# A minibinder for a DUF4304 protein, residue by residue

The starting design was a helical minibinder of 66 residues, modelled with its first and third helices against a DUF4304 domain-containing protein from Bacillales.

Here is the target: MAERNFKGLIVRHRKSAVFFERETDLSVNGCVSYFSKDKTLYIERGELSNKYTFSVDEFREFVAYMEQIANEAWNNFKPKEADSLGADYADYYDREFDSEGSLWLGKYYISLDGPSQPKTDNPIVRLYKFNKRKFESFIYDLQKTLGGNTR

And here is the starting design: SREEQYRRYIAVIRAEIRRAGFDGPPTDGEMAELADRTQAEFARAGLPALSDKKAVAVIRRSMLLM

Computed backbone of the complex, before any changes:
Amino acid sequence: MAERNFKGLIVRHRKSAVFFERETDLSVNGCVSYFSKDKTLYIERGELSNKYTFSVDEFREFVAYMEQIANEAWNNFKPKEADSLGADYADYYDREFDSEGSLWLGKYYISLDGPSQPKTDNPIVRLYKFNKRKFESFIYDLQKTLGGNTR
Amino acid sequence: SREEQYRRYIAVIRAEIRRAGFDGPPTDGEMAELADRTQAEFARAGLPALSDKKAVAVIRRSMLLM
Repeated sequence: MAERNFKGLIVRHRKSAVFFERETDLSVNGCVSYFSKDKTLYIERGELSNKYTFSVDEFREFVAYMEQIANEAWNNFKPKEADSLGADYADYYDREFDSEGSLWLGKYYISLDGPSQPKTDNPIVRLYKFNKRKFESFIYDLQKTLGGNTR
Repeated sequence: SREEQYRRYIAVIRAEIRRAGFDGPPTDGEMAELADRTQAEFARAGLPALSDKKAVAVIRRSMLLM
């Protein structure tokens, strides 16, 4: 499992998975909003909202790293436009937490709203877990965004 | 097919974005209204409704690439 940090966005990957993660406010500030579900405390989806803004050069570096780890995580990885909800990175459902998240891309930024998830003593929380198809459409849009701002 | 259905969603979404004619980034309220109108157009086109969160997410992605 390898990881890299981009302005507090933790990008972790292994064979067949790429994760976007962050530290909770508890690990940094000692405060996070919680709710109770079935006697388990949960970190509420809205408290995991993040926007990561890049300079042009930082965005290029981010895209290059995404391309690198895609080839490490999957064989025959080829960015392609989403052709179904299942392949659309914007449509995120986390099966482990039975909760929705979101990811959307703007001009040199990404915005994430991580899924509601159980509170744990681990200060690292999930914002997104990619499979191959969703990462392919994500990188496709990253490349279009970068190419659309040509010299 | 699922791919064909997805293309139909995207076609409706793009038409509604053009109809809205935003001059800049839409407000959250404008997005909610667009999503409501778009869901109504899905129904008229015989497409299953999406959850509100899914509709907004796919609309925002479509705006990015238009």

Every structure and outcome I describe came from a predictive model, and real binding may differ.

On the binder's first helix, Glu3 lay beside target Asp83, while Tyr6 rested along the target stretch from Ala82 to Asp88. On the third helix, binder Lys53 met target Arg45, and binder Lys54 and Arg61 formed salt bridges with target aspartates. Binder Ala57, Arg60, Leu64 and Leu65 completed that face. Each round altered the best design so far, which I call the parent sequence.

## Around target Asp91 and the Ala82 to Asp88 stretch

Round 1 tried K54T, replacing the binder lysine that formed a salt bridge with target Asp91. Seemingly, the variant's affinity was higher than the parent sequence's, as modelled. Thr54 still touched Asp91, now through a hydrogen bond. A short polar side chain may have reached that carboxylate with less loss of freedom than a long, flexible lysine. K54T was carried forward.

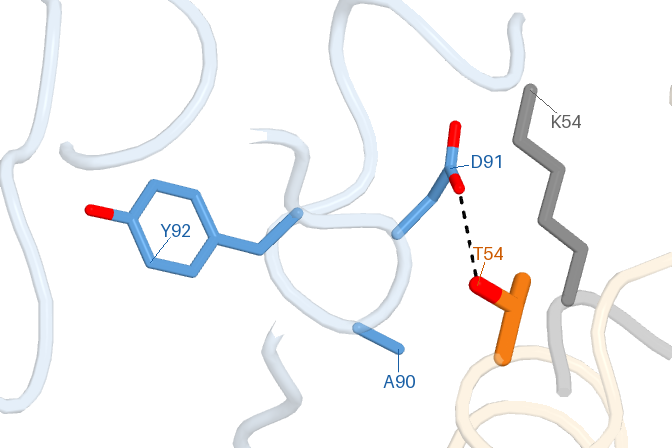
K54T beside target Ala90, Asp91 and Tyr92, with the old side chain gray, the new one orange and target residues blue. Throughout, dashed lines are the polar contacts of just the one model drawn; the text follows the consensus of the predictions, so the two can differ.

Round 2 tried Y6L. Binder Tyr6 lay against target Ala82, Asp83, Ser84, Leu85 and Asp88, hydrogen bonding to the last. In silico, the substitution lowered affinity sharply. The binder could not be placed reliably, so I can only infer that leucine was a poor substitute for the broad ring and its hydroxyl.

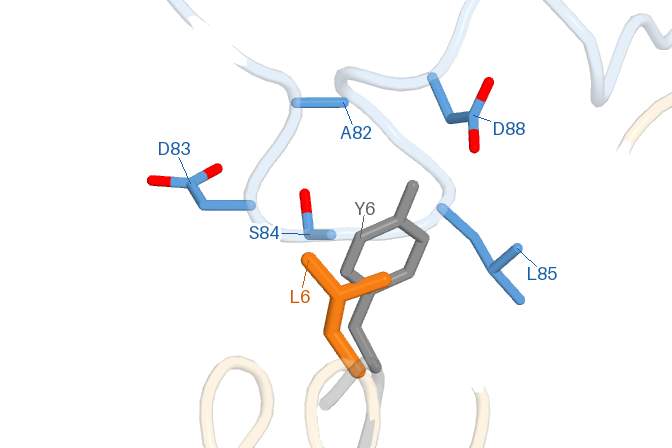
Y6L laid onto the parent pose, near target Ala82 to Leu85 and Asp88.

Round 3 changed the same tyrosine, on the same target stretch, with Y6A. Compared with the parent sequence, this was predicted to reduce affinity greatly. No dependable pose emerged. A methyl group would presumably have left most of the tyrosine's footprint uncovered.

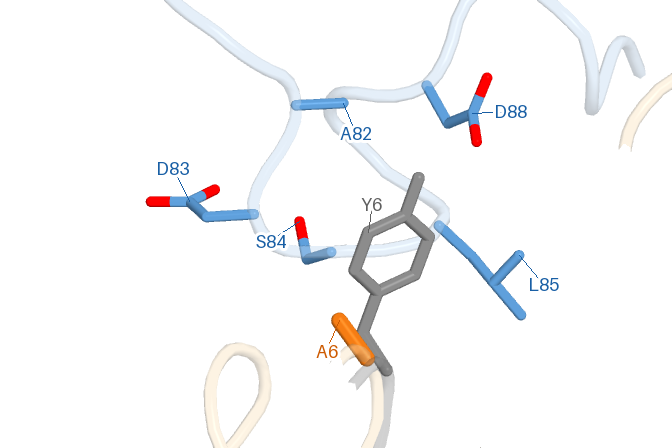
Y6A laid onto the parent pose, near target Ala82 to Leu85 and Asp88.

Round 4, Y6T, exchanged the tyrosine bonded to target Asp88 for another hydroxyl-bearing residue. The computed verdict was strongly detrimental, and the binder's placement was again uncertain. Threonine holds its hydroxyl close to the backbone, so it probably lacked both the reach and the packing surface of tyrosine. Tyr6 stayed.

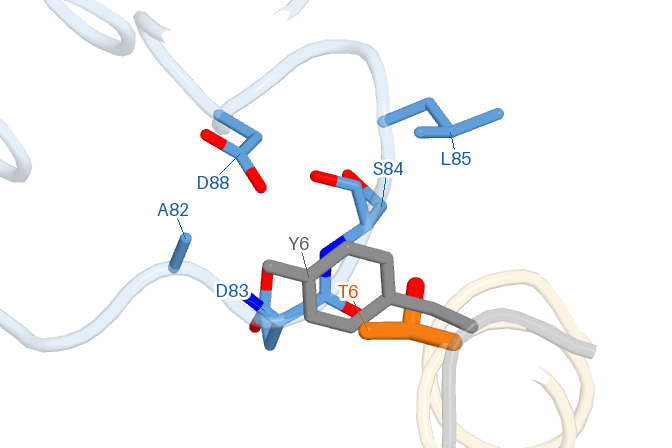
Y6T laid onto the parent pose, near target Ala82 to Leu85 and Asp88.

## The end of the third helix

Round 5 tried L64R, where the binder leucine rested on target Leu105 and Gly106. The variant's modelled affinity appeared far lower than the parent sequence's. Yet Arg64 kept both contacts, hydrogen bonded to target Tyr89 and the Leu105 backbone, and formed a salt bridge with target Asp141. Those contacts did not explain the loss, and Leu64 stayed.

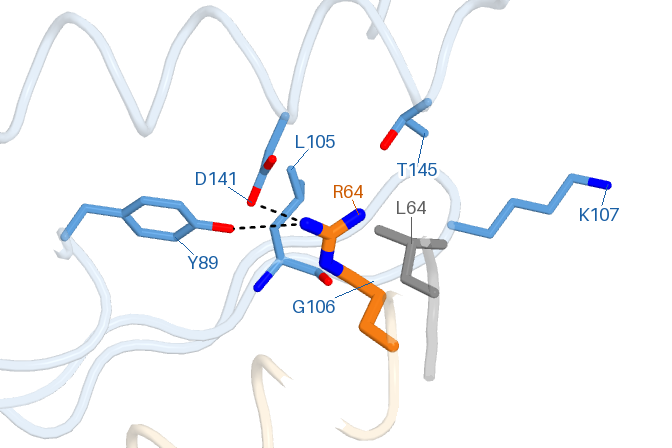
L64R among target Tyr89, Leu105, Gly106 and Asp141.

Round 6 tried R61F. Binder Arg61 formed salt bridges with target Asp88 and Asp141 and leaned on Tyr89. In silico, affinity fell steeply, and no trustworthy pose was found. Phenylalanine cannot pair with carboxylates, so the likely cost was leaving two acidic groups without their shared positive partner.

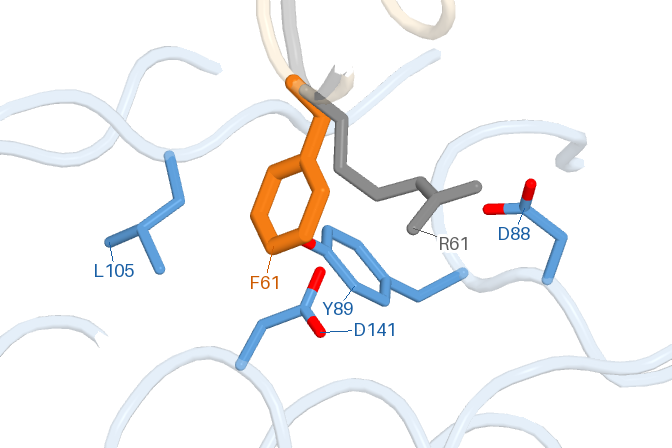
R61F laid onto the parent pose, near target Asp88, Tyr89 and Asp141.

## The first helix and target Asp83

Round 7 tried E3K, at the binder glutamate that touched the similarly charged target Asp83. The substitution was predicted to enhance affinity over the parent sequence. Lys3 kept the contact and formed a salt bridge, which plausibly turned repulsion into attraction. E3K joined K54T in the parent sequence.

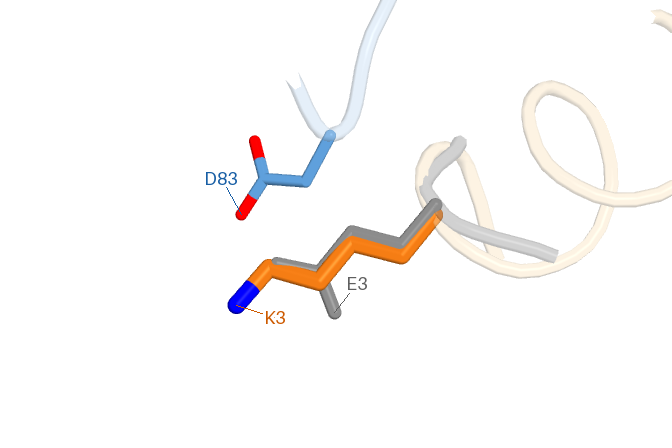
E3K beside target Asp83.

Round 8 tried Y6R, where the binder tyrosine's neighbours included target Asp83 and Asp88. The predicted verdict was heavily detrimental, with no reliable pose to inspect. Nearby acids were apparently not enough to make a positive charge useful here. As with the earlier replacements, the missing aromatic ring and its hydroxyl were a likely cause.

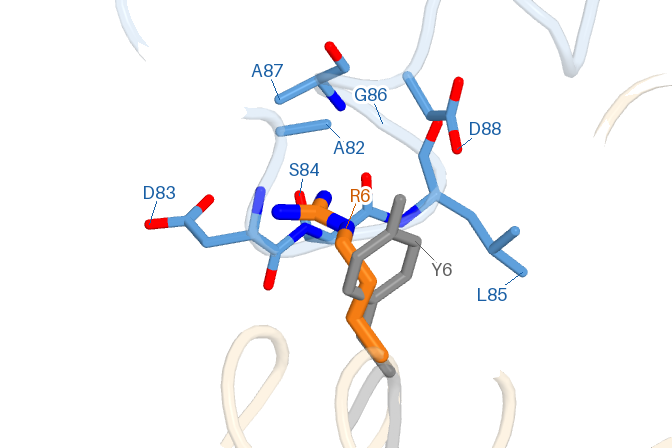
Y6R laid onto the parent pose, along target Ala82 to Asp88.

## Across the two contact helices

Round 9 tried K53Y. Binder Lys53 sat near the like charge of target Arg45, touched target Glu100, Gly101 and Asp113, and hydrogen bonded to the Glu100 backbone. Predicted affinity seemed much lower than the parent sequence's. Tyr53 hydrogen bonded to Arg45 and touched Glu100 and Asp113, but the backbone bond and Gly101 contact were gone. In this setting, those losses may have outweighed the relief from repulsion.

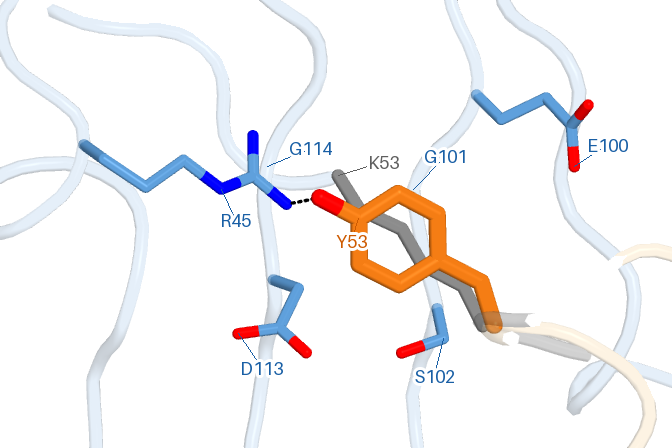
K53Y among target Arg45, Glu100, Gly101 and Asp113.

Round 10 combined Y6F and Y9H. Binder Tyr6 held its hydrogen bond to target Asp88, while Tyr9 only grazed target Leu85. In silico, the pair lowered affinity. Phe6 still covered target Ala82 to Leu85 but lost Asp88, and His9 made no consistent contact. The drop was milder than with other Tyr6 replacements, suggesting that the ring mattered, though I cannot separate the missing hydroxyl from Y9H.

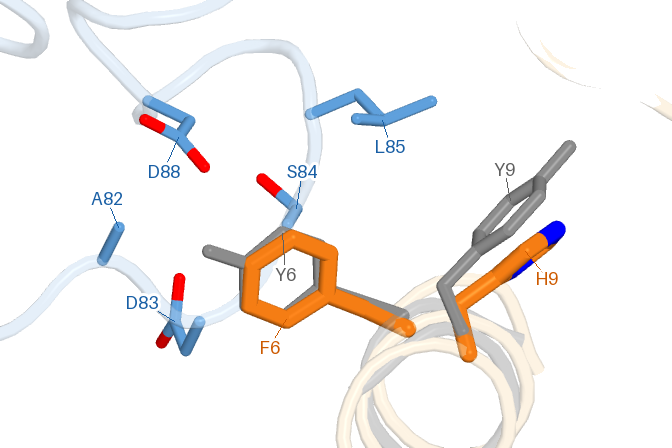
Y6F and Y9H with target Ala82 to Leu85 and Asp88.

Round 11 tried T54H, at the binder threonine hydrogen bonded to target Asp91. Against the parent sequence, it was predicted to reduce affinity substantially. His54 touched target Ala90 and Asp91 without that bond. Both lysine and threonine had made a polar link to Asp91, and contact alone was probably insufficient.

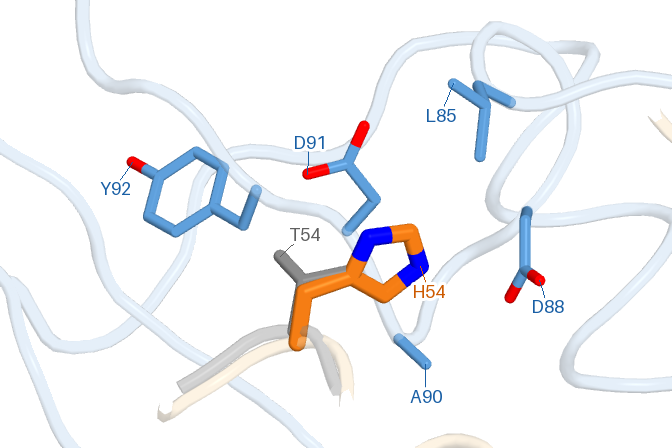
T54H near target Ala90, Asp91 and Tyr92.

Round 12 tried K53T, at the binder lysine that reached target Glu100, Gly101 and Asp113. The modelled verdict was detrimental. Thr53 hydrogen bonded to target Arg45 and still touched Glu100, but gave up the backbone bond and the other two neighbours. It was perhaps too short to span this patch.

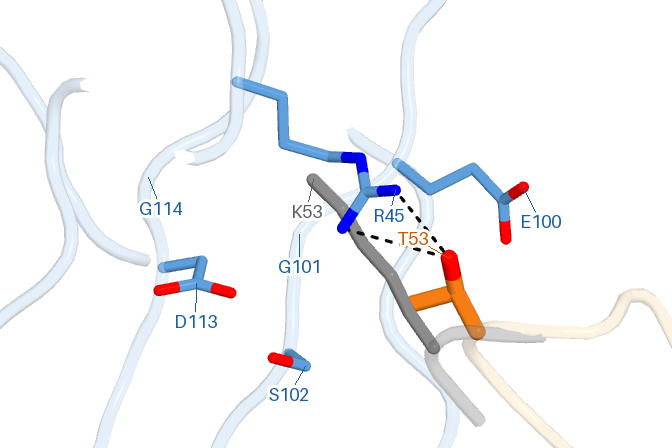
K53T among target Arg45, Glu100, Gly101 and Asp113.

Round 13 repeated L64R, now with Lys3 in the parent sequence and binder Leu64 touching target Leu105, Gly106 and Lys107. Once more, computed affinity appeared far lower. This time the pose itself was uncertain, so there were no dependable contacts to explain the result.

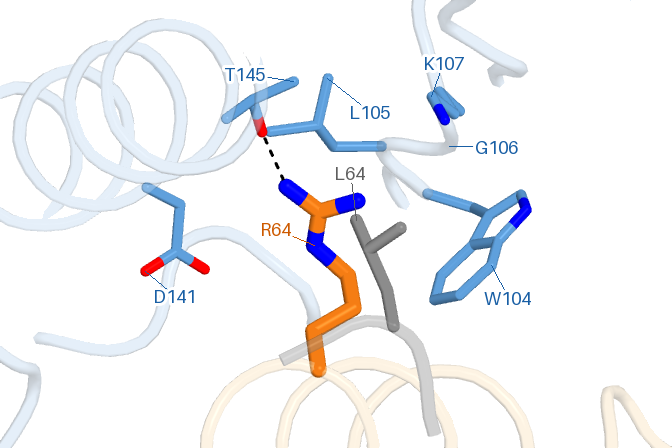
L64R near target Leu105, Gly106, Lys107 and Asp141.

Round 14 combined R2P and A57F. Binder Arg2 only brushed target Asp83, while Ala57 sat against target Ala90 and Trp104. In silico, the pair lowered affinity greatly. Pro2 skimmed target Asp83 and Ser84, Phe57 lay on target Ser102, Leu103 and Trp104, and binder Lys53 lost its bond to the target Glu100 backbone. The bulky ring may have disturbed the third helix's seating, but the proline could also have contributed.

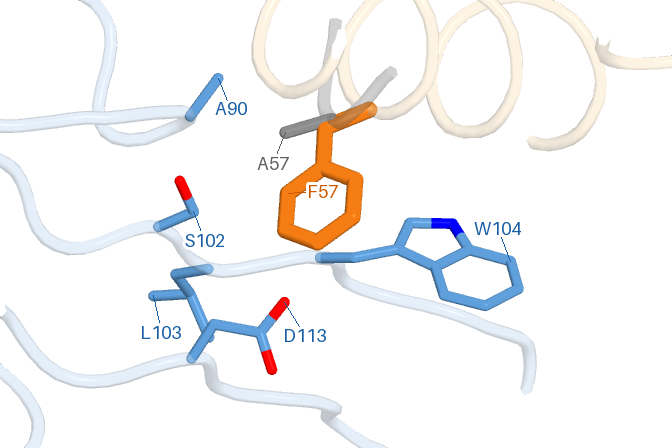
A57F near target Ala90, Ser102, Leu103 and Trp104.

## Along the third helix

Round 15 combined K53Y and V58L. Binder Lys53 still lay near target Arg45 and against Glu100, Gly101 and Asp113, while Val58 scarcely reached target Asp88 and Ala90. Compared with the parent sequence, the pair was predicted to enhance affinity.

Tyr53 now rested on target Glu100, Gly101, Asp113 and Gly114, with a backbone hydrogen bond to Ser102, and Leu58 packed against target Ala90. Binder Ser51 gained contact with target Glu100, while binder Leu65 left target Asp141. Recall that K53Y alone had fared badly on this very parent sequence. The longer side chain at position 58 may have seated the helix so that the tyrosine fitted differently, although V58L was never tried alone. Both substitutions were carried forward.

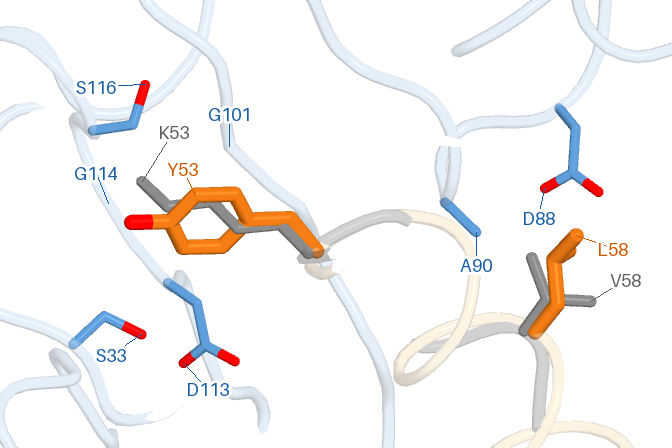
K53Y and V58L, with the old binder laid onto the new pose, near target Ala90, Gly101, Asp113 and Gly114.

Round 16 tried L64N, with the binder leucine now resting on target Gly106. The computed verdict was unfavorable. Asn64 hydrogen bonded to the target Leu105 backbone but lost the packing. Together with the arginine results, this suggested that a nonpolar side chain suited the position better than added polar bonds.

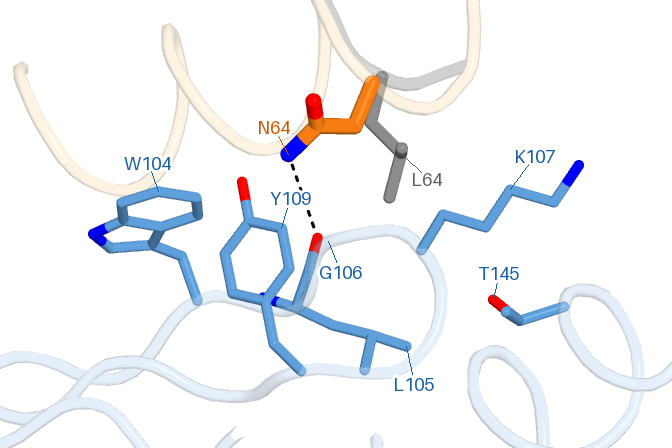
L64N beside target Trp104, Leu105, Gly106 and Lys107.

Round 17 combined Y53K and A57F. Binder Tyr53 occupied the patch around target Gly101 and Asp113, and Ala57 touched target Ala90 and Trp104. Seemingly, predicted affinity was far below the parent sequence's. The binder shifted, with Lys53 bonding to target Asp91 and Ser102, and Phe57 lying against target Asp88, Tyr89, Ala90 and Trp104. Binder Leu65 regained its contact, but binder Tyr9, Ser51 and Thr54 lost packing. Crowding at position 57 was again plausible, though no variant isolated it.

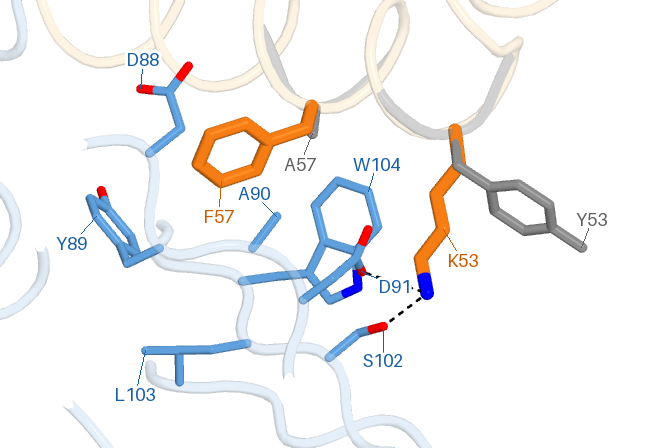
Y53K and A57F, with the old binder laid onto the new pose, near target Ala90, Asp91, Ser102 and Trp104.

Round 18 combined Y53R and L58V, changing that same binder tyrosine and the leucine on target Ala90. In silico, affinity dropped a long way. Arg53 lay along target Glu100 to Ser102 and hydrogen bonded to Ser116 and the Asp113 backbone, while Val58 made only glancing contacts. Binder Arg61 gained target Tyr89, but binder Tyr9, Ser51 and Ala57 lost target Leu85, Glu100 and Trp104, respectively. The new bonds apparently did not repay the lost packing, and neither substitution could be blamed alone.

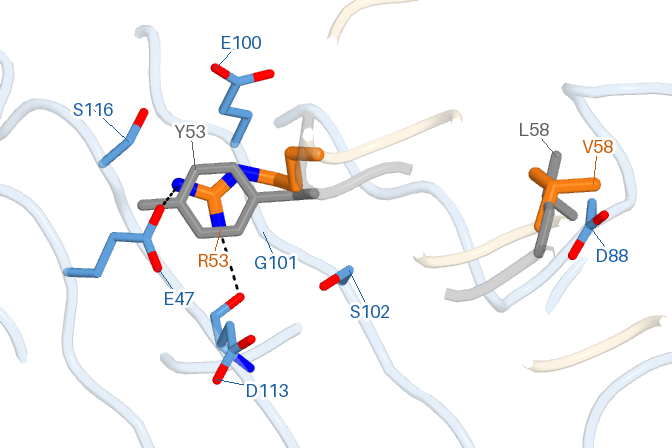
Y53R and L58V with target Asp88, Glu100, Ser102, Asp113 and Ser116.

Round 19 tried V56W, at a binder valine with no consistent target contact. It was predicted to leave affinity about level with the parent sequence's. Trp56 merely brushed target Trp104, so the added bulk probably lay mostly outside the interface. Val56 stayed.

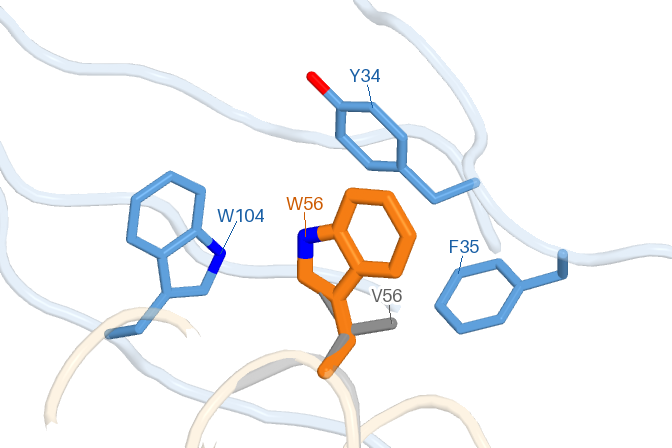
V56W near target Tyr34, Phe35 and Trp104.

## The interface as a whole

The best design came from round 15 and carried E3K, K53Y, K54T and V58L. Its predicted affinity was far better than the starting design's, and its interface was modelled with confidence.

Here is its sequence: SRKEQYRRYIAVIRAEIRRAGFDGPPTDGEMAELADRTQAEFARAGLPALSDYTAVALIRRSMLLM

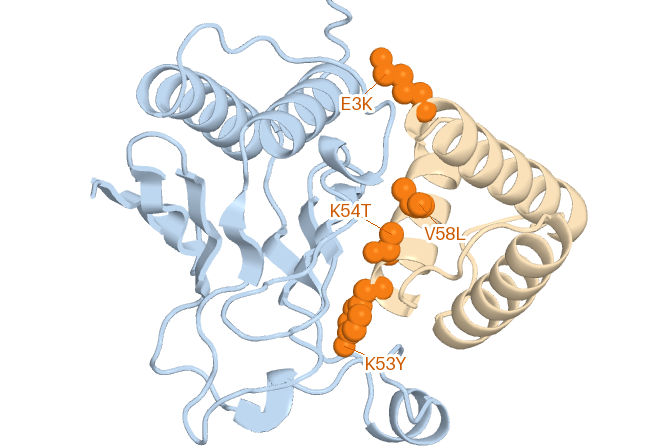
The final complex, with the target pale blue, the binder pale orange and the side chains that differ from the start as orange spheres.

So what did this target want from a binder? The predictions favored a suitable partner for each of several target aspartates: binder Lys3 for Asp83, binder Arg61 for Asp88 and Asp141, and a short hydrogen bond donor, binder Thr54, for Asp91. They also favored tyrosine at binder position 6, with its ring along target Ala82 to Leu85 and a hydrogen bond to Asp88.

On the binder's third helix, they favored Tyr53 when accompanied by Leu58, a nonpolar Leu64 and, less certainly, a small residue at position 57. They argued against non-aromatic residues at binder position 6, an acid at 3, histidine at 54, phenylalanine at 61, and polar or charged replacements at 64, even when those made new hydrogen bonds.